# Nanobody mutants against bacterial acyl carrier protein

Target, bacterial acyl carrier protein: MDRNEIFEKVKKVFVEEFELDGNQIKKESHIFEELGLDSLDSVDLIVALEKEFNFKIDRAKDGPVITQIRTIEDILNYIESKKQSL

Starting nanobody binder, numbered sequentially along the chain: QVQLQESGGGLVQAGGSLRLSCAASGRLGDRNSIGWFRQAPGKEREFVAAISWGRGITYDADSVKGRFAISRDNAKNTVYLQMNSLKPEDTAVYYCAAVYRSALRTTDGAYDYWGQGTQVTVSS

Structure prediction before any mutation:
């Protein structure tokens, strides 16, 4: 799965889970400060990403990386790291 | 539960400005978002701009970006839409809407509470 496919799937998650306009979702978009998600939305986002990409996020192992995710691009980098590690 | 009342609509010449107000009569919390939508005759209702109540984060539709600005006044429990450089195609009934979700939704179905609308007419 290439990075462009990952981006389209991530965009789909944001549009479907949070009813956002797909046109507002760029790789550089800030999840909290631009798209307006809050900490409760982050829980729903994690679940939706796990479902879309068919994997489980290991918060004990990946917690520090996850807490530093701020942009759509940060999500793409994380997913790529997980798909390549498998 | 919130009730919304728009005001500030009217007739204005192209190139002019108006400021719309959306007064809320219920308590708005940090997780509320407030949006402006508009509907021209014979067209579907379209998104204009949204603001998160708690953080003041805004998002504007491409059609109004740079011309319209959404803002809020927490003390007055009111959201504003400043409309500058108005064009005849901005003519519509403008609605404010609210939802208890902080992400800035741009579809009208995502909003639970709606005002009655205020008419804006832009003449050439």
């Amino acid at each position: 799965m290439d990075r462009n496919e990952i981006f389209e799937k991530v965009k789909k998650v944001f549009v479907e889970e949070f009813e956002l306009d797909g046109n507002q979702i760029k790789k550089e978009s800030h999840i909290f400060e631009e798209l307006g998600l809050d900490s409760l939305d982050s829980v729903d986002l994690i679940v939706a990403l796990e479902k879309e990409f068919n994997f489980k996020i290991d918060r004990a192992k990946d917690g520090p990386v996850i807490t530093q995710i701020r942009t759509i691009e940060d999500i793409l980098n994380y997913i790529e790291s997980k798909k390549q590690s498998l | 539960q919130v009730q919304l009342q728009e005001s500030g609509g009217g007739l204005v010449q192209a190139g002019g400005s108006l400021r719309l107000s959306c007064a809320a009569s219920g308590r708005l919390g940090d997780r509320n978002s407030i949006g402006w939508f508009r509907q021209a005759p014979g067209k579907e209702r379209e998104f204009v701009a949204a603001i998160s109540w708690g953080r003041g984060i805004t998002y504007d539709a491409d059609s109004v970006k740079g011309r319209f600005a959404i803002s809020r006044d927490n003390a007055k429990n009111t959201v504003y839409l400043q409309m500058n450089s108005l064009k005849p195609e901005d003519t519509a009934v403008y609605y404010c809407a609210a939802v208890y979700r902080s992400a800035l939704r741009t579809t009208d179905g995502a909003y639970d509470y709606w005002g009655q609308g205020t008419q804006v007419t832009v003449s050439s």

The structures and outcomes below came from computed predictions, not from measurements.

Mutant 1. The binder bearing p.Arg55Glu was predicted to stick to the target far worse than the running best, here the starting design. Arg55, in CDR2, had hydrogen-bonded to the backbone of target Phe32, Gly36 and Leu37. Glutamate cannot donate such bonds and brings negative charge to an acidic surface, which probably explains why no reliable complex emerged.

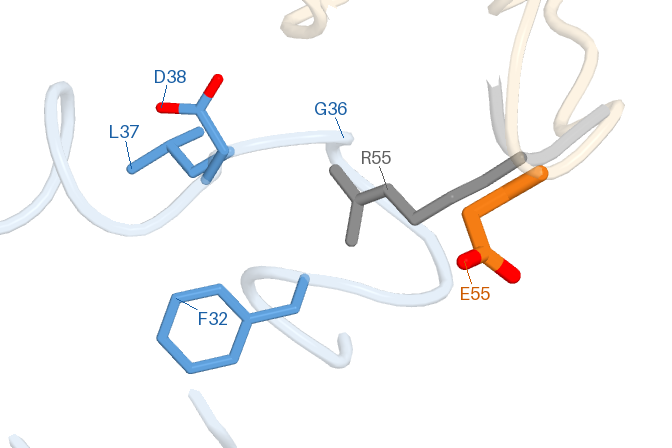
Binder mutation p.Arg55Glu, with the old side chain in gray, the new one in orange, and target Phe32, Gly36, Leu37 and Asp38 in blue. Throughout, dashed lines are the polar contacts of just the one model drawn; the description keeps to bonds found in a majority of the models.

Mutant 2. The computed annotation for p.Arg31Ser + p.Ser102Thr + p.Thr107Ala was strongly affinity-reducing. Arg31, in CDR1, had formed salt bridges with target Asp38 and Asp41 and rested against target Leu40. Ser102, in CDR3, had hydrogen-bonded to both aspartates and the target Gly36 backbone, while Thr107 only grazed target Glu19. The mutant's placement was uncertain. Losing the arginine's charge was a plausible cause, though not an isolated one.

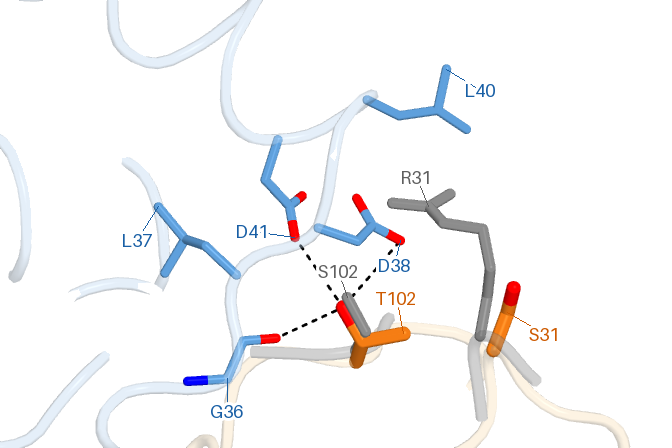
Binder mutations p.Ser102Thr and p.Arg31Ser beside target Gly36, Asp38, Leu40 and Asp41.

Mutant 3. With p.Asn32Tyr + p.Tyr100Asp + p.Arg105Leu, the complex was expected to form much less readily, and no dependable binding mode was found. Binder Asn32 and Tyr100 had made no lasting target contact, but Arg105, in CDR3, had lain against target Phe18 and paired with target Glu19. Removing a positive charge while adding a negative one may have suited this acidic target poorly.

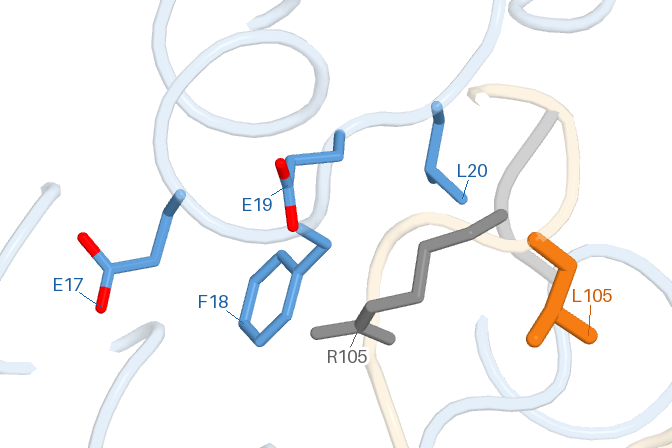
Binder mutation p.Arg105Leu, laid onto the earlier design's pose, near target Phe18 and Glu19.

Mutant 4. Relative to the running best, p.Leu104Ser + p.Arg105Lys + p.Thr107Asn seemed in the model to strongly disfavor complex formation. Binder Leu104 had shared a backbone-to-backbone hydrogen bond with target Leu35. Serine could in principle keep that bond, and lysine kept the charge at 105, so the old contacts did not readily explain why the mutant found no settled position.

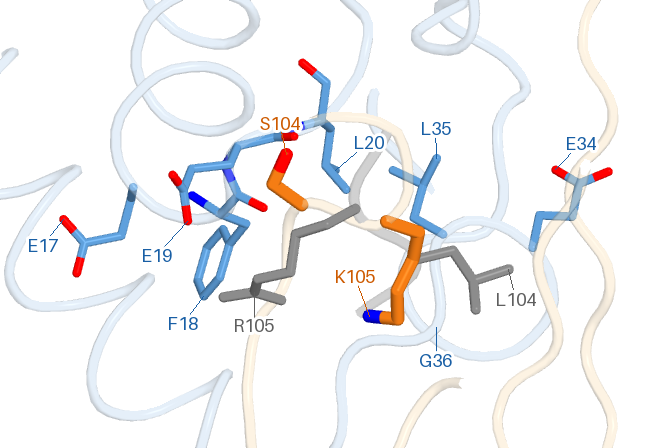
Binder mutations p.Arg105Lys and p.Leu104Ser, laid onto the earlier design's pose, near target Phe18, Glu19 and Leu35.

Mutant 5. Model output for p.Arg31Tyr + p.Tyr59Asp + p.Ser102Gly was severely impaired binding, without a trustworthy pose. The binder gave up both the charge and the hydroxyl that had engaged target Asp38 and Asp41. In CDR2, an acid replaced the ring that had leaned on target Gln24. Any of the three could have contributed.

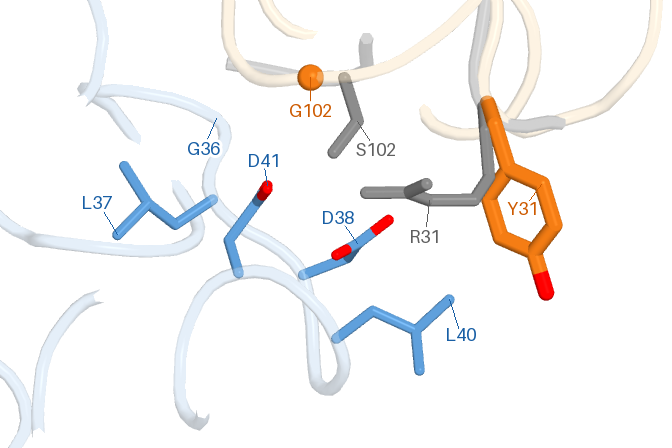
Binder mutations p.Ser102Gly and p.Arg31Tyr, laid onto the earlier design's pose, near target Asp38, Leu40 and Asp41.

Mutant 6. The binder bearing p.Thr106Val was predicted to stick better than the running best, and took its place. Thr106, in CDR3, had touched target Asp21 and hydrogen-bonded to its backbone. Valine, similar in shape but lacking the hydroxyl, kept the packing and made a backbone-to-backbone bond with target Glu19 instead. Binder Thr107 gained a hydrogen bond to that glutamate and binder Tyr59 reached target Asp21, although binder Arg105 lost its salt bridge. The loop appeared to have settled into a more favorable arrangement.

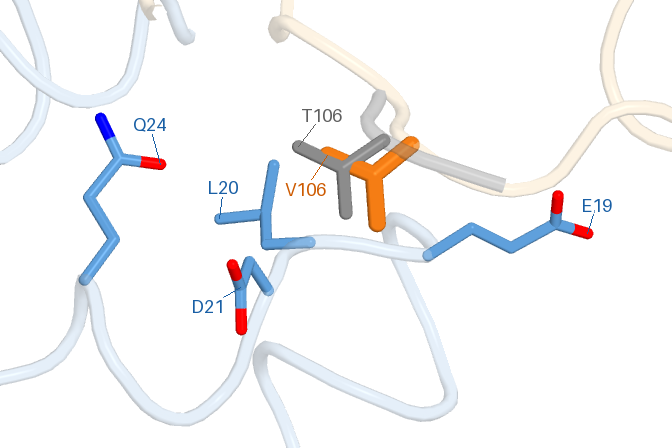
Binder mutation p.Thr106Val beside target Glu19, Leu20, Asp21 and Gln24.

Mutant 7. The computed annotation for p.Leu104Phe + p.Arg105Leu + p.Ala110Ser was strongly affinity-reducing. In the binder's CDR3, Leu104 had bonded through its backbone to target Leu35, Arg105 had covered target Phe18 and Glu19, and Ala110 had brushed the same glutamate. No convincing complex remained. Added bulk or lost charge might have been responsible, but the effects could not be separated.

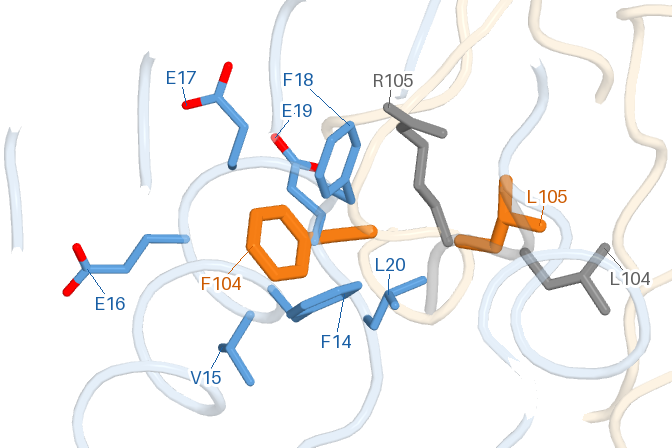
Binder mutations p.Leu104Phe and p.Arg105Leu, laid onto the earlier design's pose, near target residues Phe14 to Leu20.

Mutant 8. With p.Gly54Asn + p.Arg105Gly + p.Gly109Arg, the complex was expected to form more readily, and all three mutations were carried forward. Binder position 54 had no steady target contact before or after. Gly105 only skimmed target Phe18 and Glu19, but Arg109 packed against that glutamate and formed a salt bridge that Gly109 could not. Binder Ala103 and Leu104 lost their backbone bonds to target Gly36 and Leu35, and Ala103 left target Leu37. Relocating the arginine may have outweighed those losses, though no mutation was tested alone.

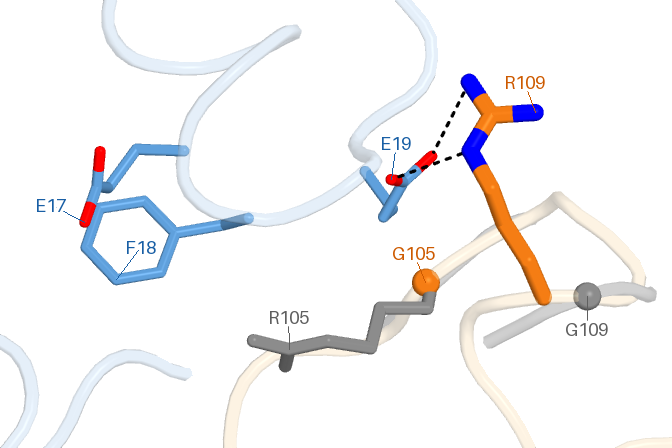
Binder mutations p.Arg105Gly and p.Gly109Arg beside target Glu17, Phe18 and Glu19.

Mutant 9. Relative to the running best, p.Ile57Phe + p.Tyr59Gln + p.Leu104Val seemed in the model to strongly disfavor complex formation. Binder Ile57 had lain against target Glu33 and Glu34, and phenylalanine traded the latter for target Gly36. Binder Tyr59 had hydrogen-bonded to target Asp21 and packed on it and on Gln24, whereas glutamine made only a hydrogen bond to Gln24. Binder position 104 stayed peripheral, and Arg109 lost its packing on target Glu19. The loss of snug contacts probably mattered.

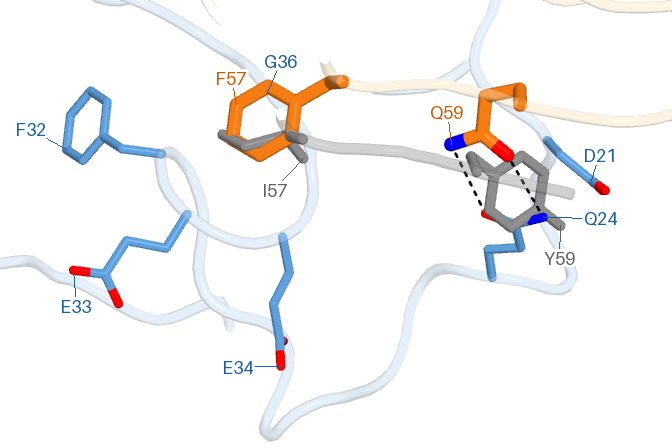
Binder mutations p.Ile57Phe and p.Tyr59Gln beside target Asp21, Gln24, Glu33, Glu34 and Gly36.

Mutant 10. Model output for p.Tyr59Asn + p.Ser102Lys + p.Gly105Lys was severely impaired binding, with no reliable placement. Asparagine removed the binder ring that had spanned target Asp21 and Gln24. Long lysines replaced the serine bonded to target Asp38 and the glycine near target Phe18. Extra positive charge was evidently not enough, even against an acidic partner.

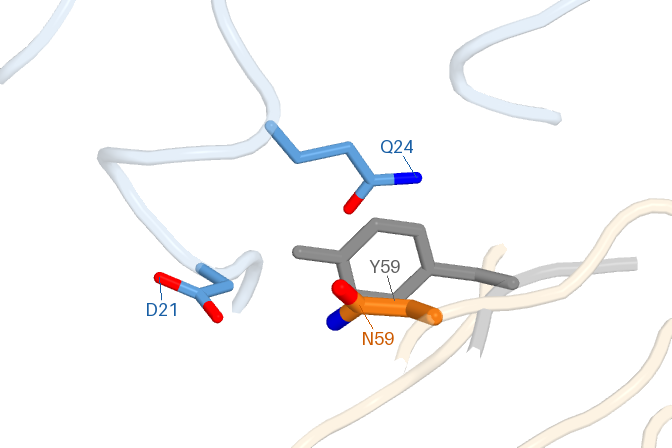
Binder mutation p.Tyr59Asn beside target Asp21 and Gln24.

Mutant 11. The binder bearing p.Gly105Asn + p.Arg109Tyr + p.Ala110Asp was predicted to stick far worse than the running best, and its pose was unresolved. All three positions had bordered target Glu19. Tyrosine could not replace the salt bridge from binder Arg109, and aspartate put a like charge where Ala110 had packed, suggesting repulsion.

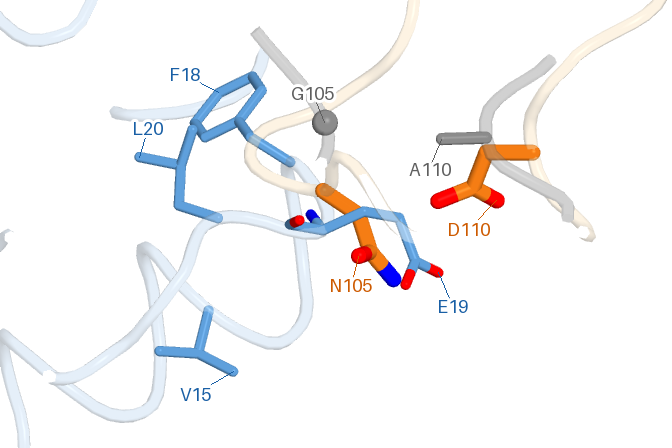
Binder mutations p.Gly105Asn and p.Ala110Asp, laid onto the earlier design's pose, near target Phe18, Glu19 and Leu20.

Mutant 12. The computed annotation for p.Arg31Phe was strongly affinity-reducing. This mutation alone left no credible complex. Phenylalanine might have packed against target Leu40 as the arginine had, but it could not pair with target Asp38 and Asp41, which pointed to the importance of those salt bridges.

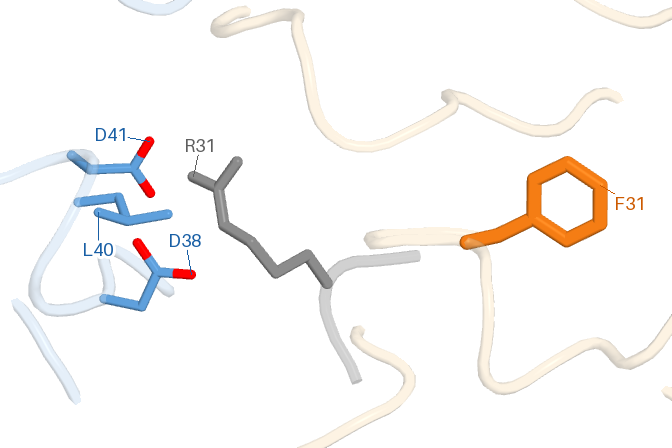
Binder mutation p.Arg31Phe, laid onto the earlier design's pose, near target Asp38, Leu40 and Asp41.

Mutant 13. With p.Arg31Tyr, the complex was expected to form much less readily, and the binder's position was again uncertain. Tyrosine offers a hydrogen-bonding hydroxyl, but that apparently could not substitute for a charged group bridging target Asp38 and Asp41.

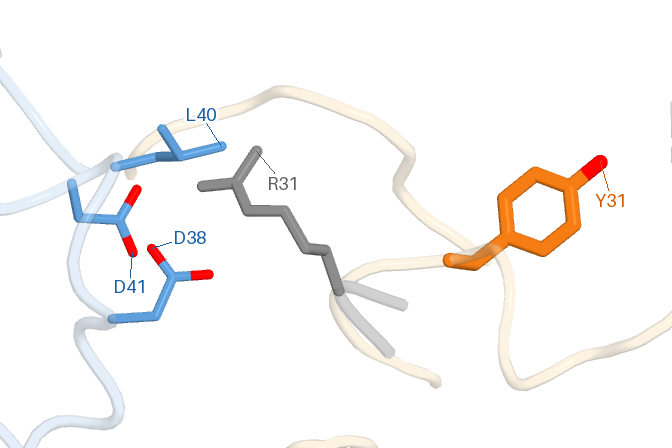
Binder mutation p.Arg31Tyr, laid onto the earlier design's pose, near target Asp38, Leu40 and Asp41.

Mutant 14. Relative to the running best, p.Arg55Ile + p.Ala103Ser + p.Gly105Ala seemed in the model to strongly disfavor complex formation. Ile55 made no lasting contact where arginine had held the backbone of target Phe32, Gly36 and Leu37. Binder position 103 exchanged packing on target Phe18 for a backbone bond with target Gly36, and Ala105 met target Glu19. Binder Ser102 gained hydrogen bonds to target Gly36 and Asp41 but lost its packing on Asp38. The new contacts probably could not make up for the missing arginine.

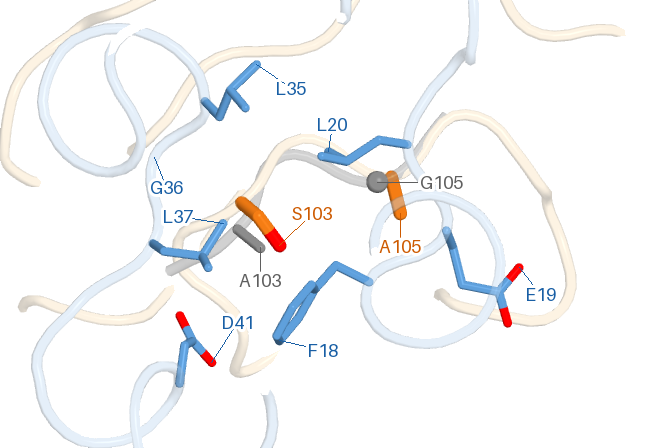
Binder mutations p.Ala103Ser and p.Gly105Ala beside target Phe18, Glu19, Gly36 and Leu37.

Mutant 15. Model output for p.Val106Lys was severely impaired binding. Lysine touched target Asp21 and Gln24 but formed no salt bridge, and valine's backbone bond to target Glu19 disappeared. Binder Tyr59 let go of target Asp21, and binder Thr107 lost its bond to target Glu19. Binder Ala103 and Leu104 regained their backbone bonds, but the long side chain seemed to have undone the arrangement that valine supported.

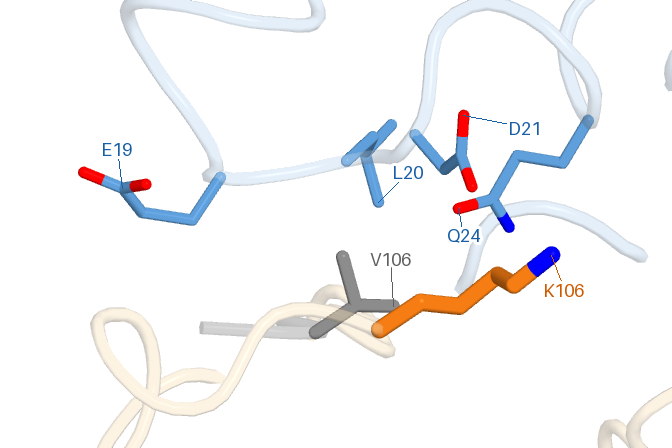
Binder mutation p.Val106Lys beside target Glu19, Leu20, Asp21 and Gln24.

Mutant 16. The binder bearing p.Ser102Lys was predicted to stick far worse than the running best, with no dependable pose. Serine had sat against target Asp38 and hydrogen-bonded to it. Lysine had the complementary charge but was probably too long for this close approach.

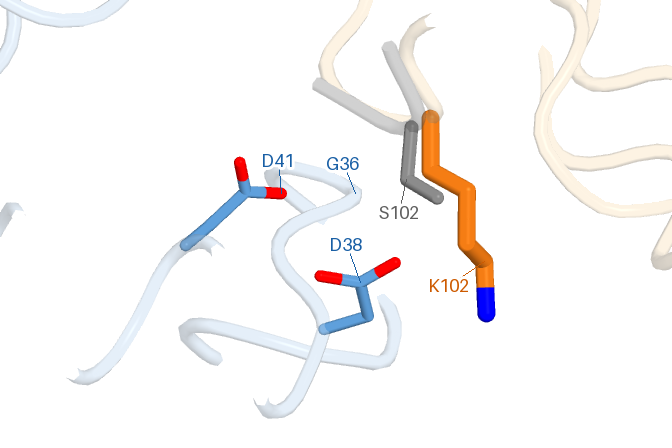
Binder mutation p.Ser102Lys beside target Gly36, Asp38 and Asp41.

Mutant 17. The computed annotation for p.Arg55Val + p.Ser102Trp + p.Thr107Lys was strongly affinity-reducing. The mutations replaced three hydrogen-bonding side chains of the binder, which had engaged the target backbone around Gly36, target Asp38 and target Glu19, respectively. No reliable complex emerged. Lost bonds and crowding by tryptophan were both plausible causes.

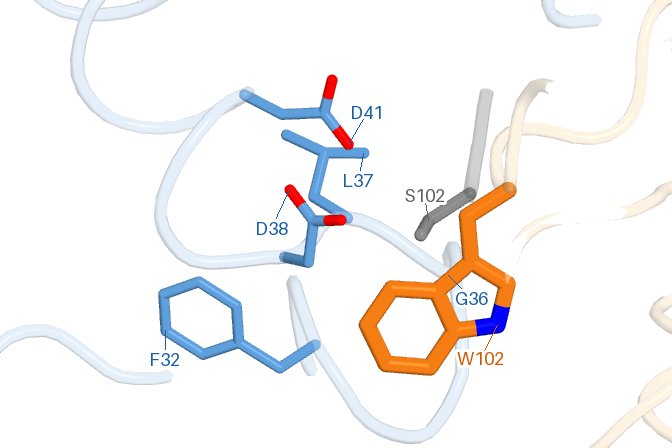
Binder mutation p.Ser102Trp beside target Gly36, Leu37, Asp38 and Asp41.

Mutant 18. With p.Ser33Thr + p.Ser52Asn + p.Trp53Ile, the complex was expected to form more readily, and this mutant became the running best. None of these CDR1 and CDR2 positions had steadily touched the target, and afterwards only Asn52 grazed target Gly36. In CDR3, however, Arg101 gained a salt bridge with target Glu17, Ala103 packed on target Leu37, and Ser102 swapped its hydrogen bond to target Asp38 for one to the Gly36 backbone. The benefit was presumably indirect, through loop positioning, and could not be assigned to one mutation.

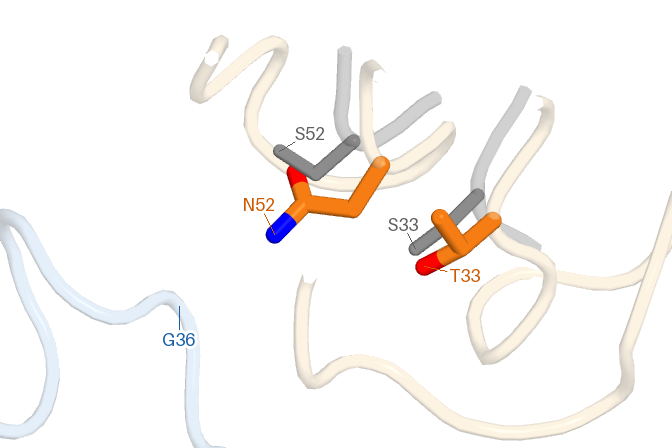
Binder mutations p.Ser52Asn and p.Ser33Thr with target Gly36.

Mutant 19. Relative to the running best, p.Arg31Lys + p.Ile57Thr + p.Tyr59Phe seemed in the model to strongly disfavor complex formation, leaving no clear binding mode. Lysine kept the charge but lacked the forked tip suited to bridging target Asp38 and Asp41. Threonine offered less nonpolar surface to target Glu33 and Glu34, and phenylalanine could not hydrogen-bond to target Asp21. Their separate contributions were unknown.

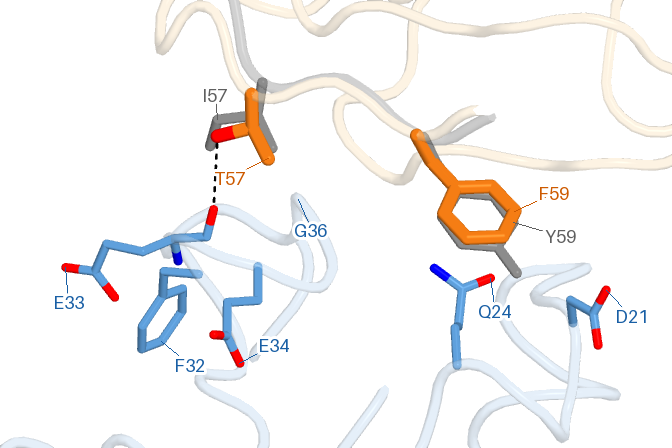
Binder mutations p.Ile57Thr and p.Tyr59Phe beside target Asp21, Gln24, Glu33 and Glu34.

The best design overall was mutant 18, which also carried the mutations of mutants 6 and 8. It had a confidently modelled interface and was predicted to bind far better than the starting design.

Final binder: QVQLQESGGGLVQAGGSLRLSCAASGRLGDRNTIGWFRQAPGKEREFVAAININRGITYDADSVKGRFAISRDNAKNTVYLQMNSLKPEDTAVYYCAAVYRSALGVTDRAYDYWGQGTQVTVSS

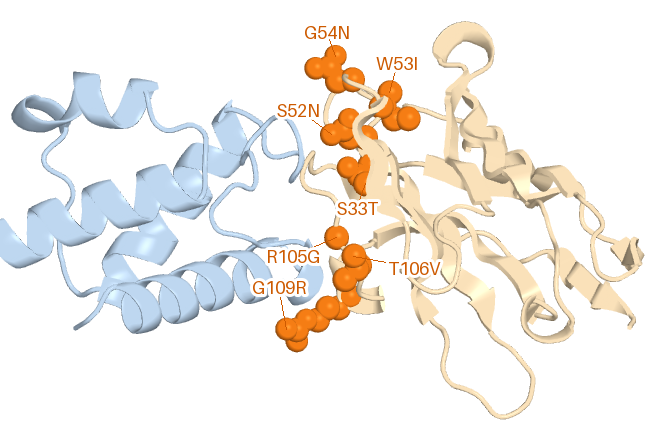
The whole final complex, with the target in pale blue, the binder in pale orange, and side chains that differ from the start as orange spheres.

The predictions favored a binder that met this acidic target with well-placed arginines. Arg31 bridged target Asp38 and Asp41, Arg55 held the target backbone at Phe32, Gly36 and Leu37, and Arg109 paired with target Glu19. Arg101, never mutated, ended up pairing with target Glu17, Asp41 and Asp44. Single mutations gave the firmest support to the arginines at 31 and 55.

Between these anchors, the predictions favored compact CDR3 residues: Ser102 against target Gly36 and Asp38, Ala103 on target Phe18 and Leu37, Val106 on target Asp21, and Thr107 and Ala110 at target Glu19. In CDR2, nonpolar Ile57 covered target Glu33 and Glu34, while Tyr59 offered a ring and hydroxyl to target Asp21 and Gln24, though both were varied only in combinations. The changes to avoid were aromatics at binder position 31, an acid at 55 and probably elsewhere near the target's carboxylates, and lysine at 102 or 106, where fit appeared to matter more than added charge.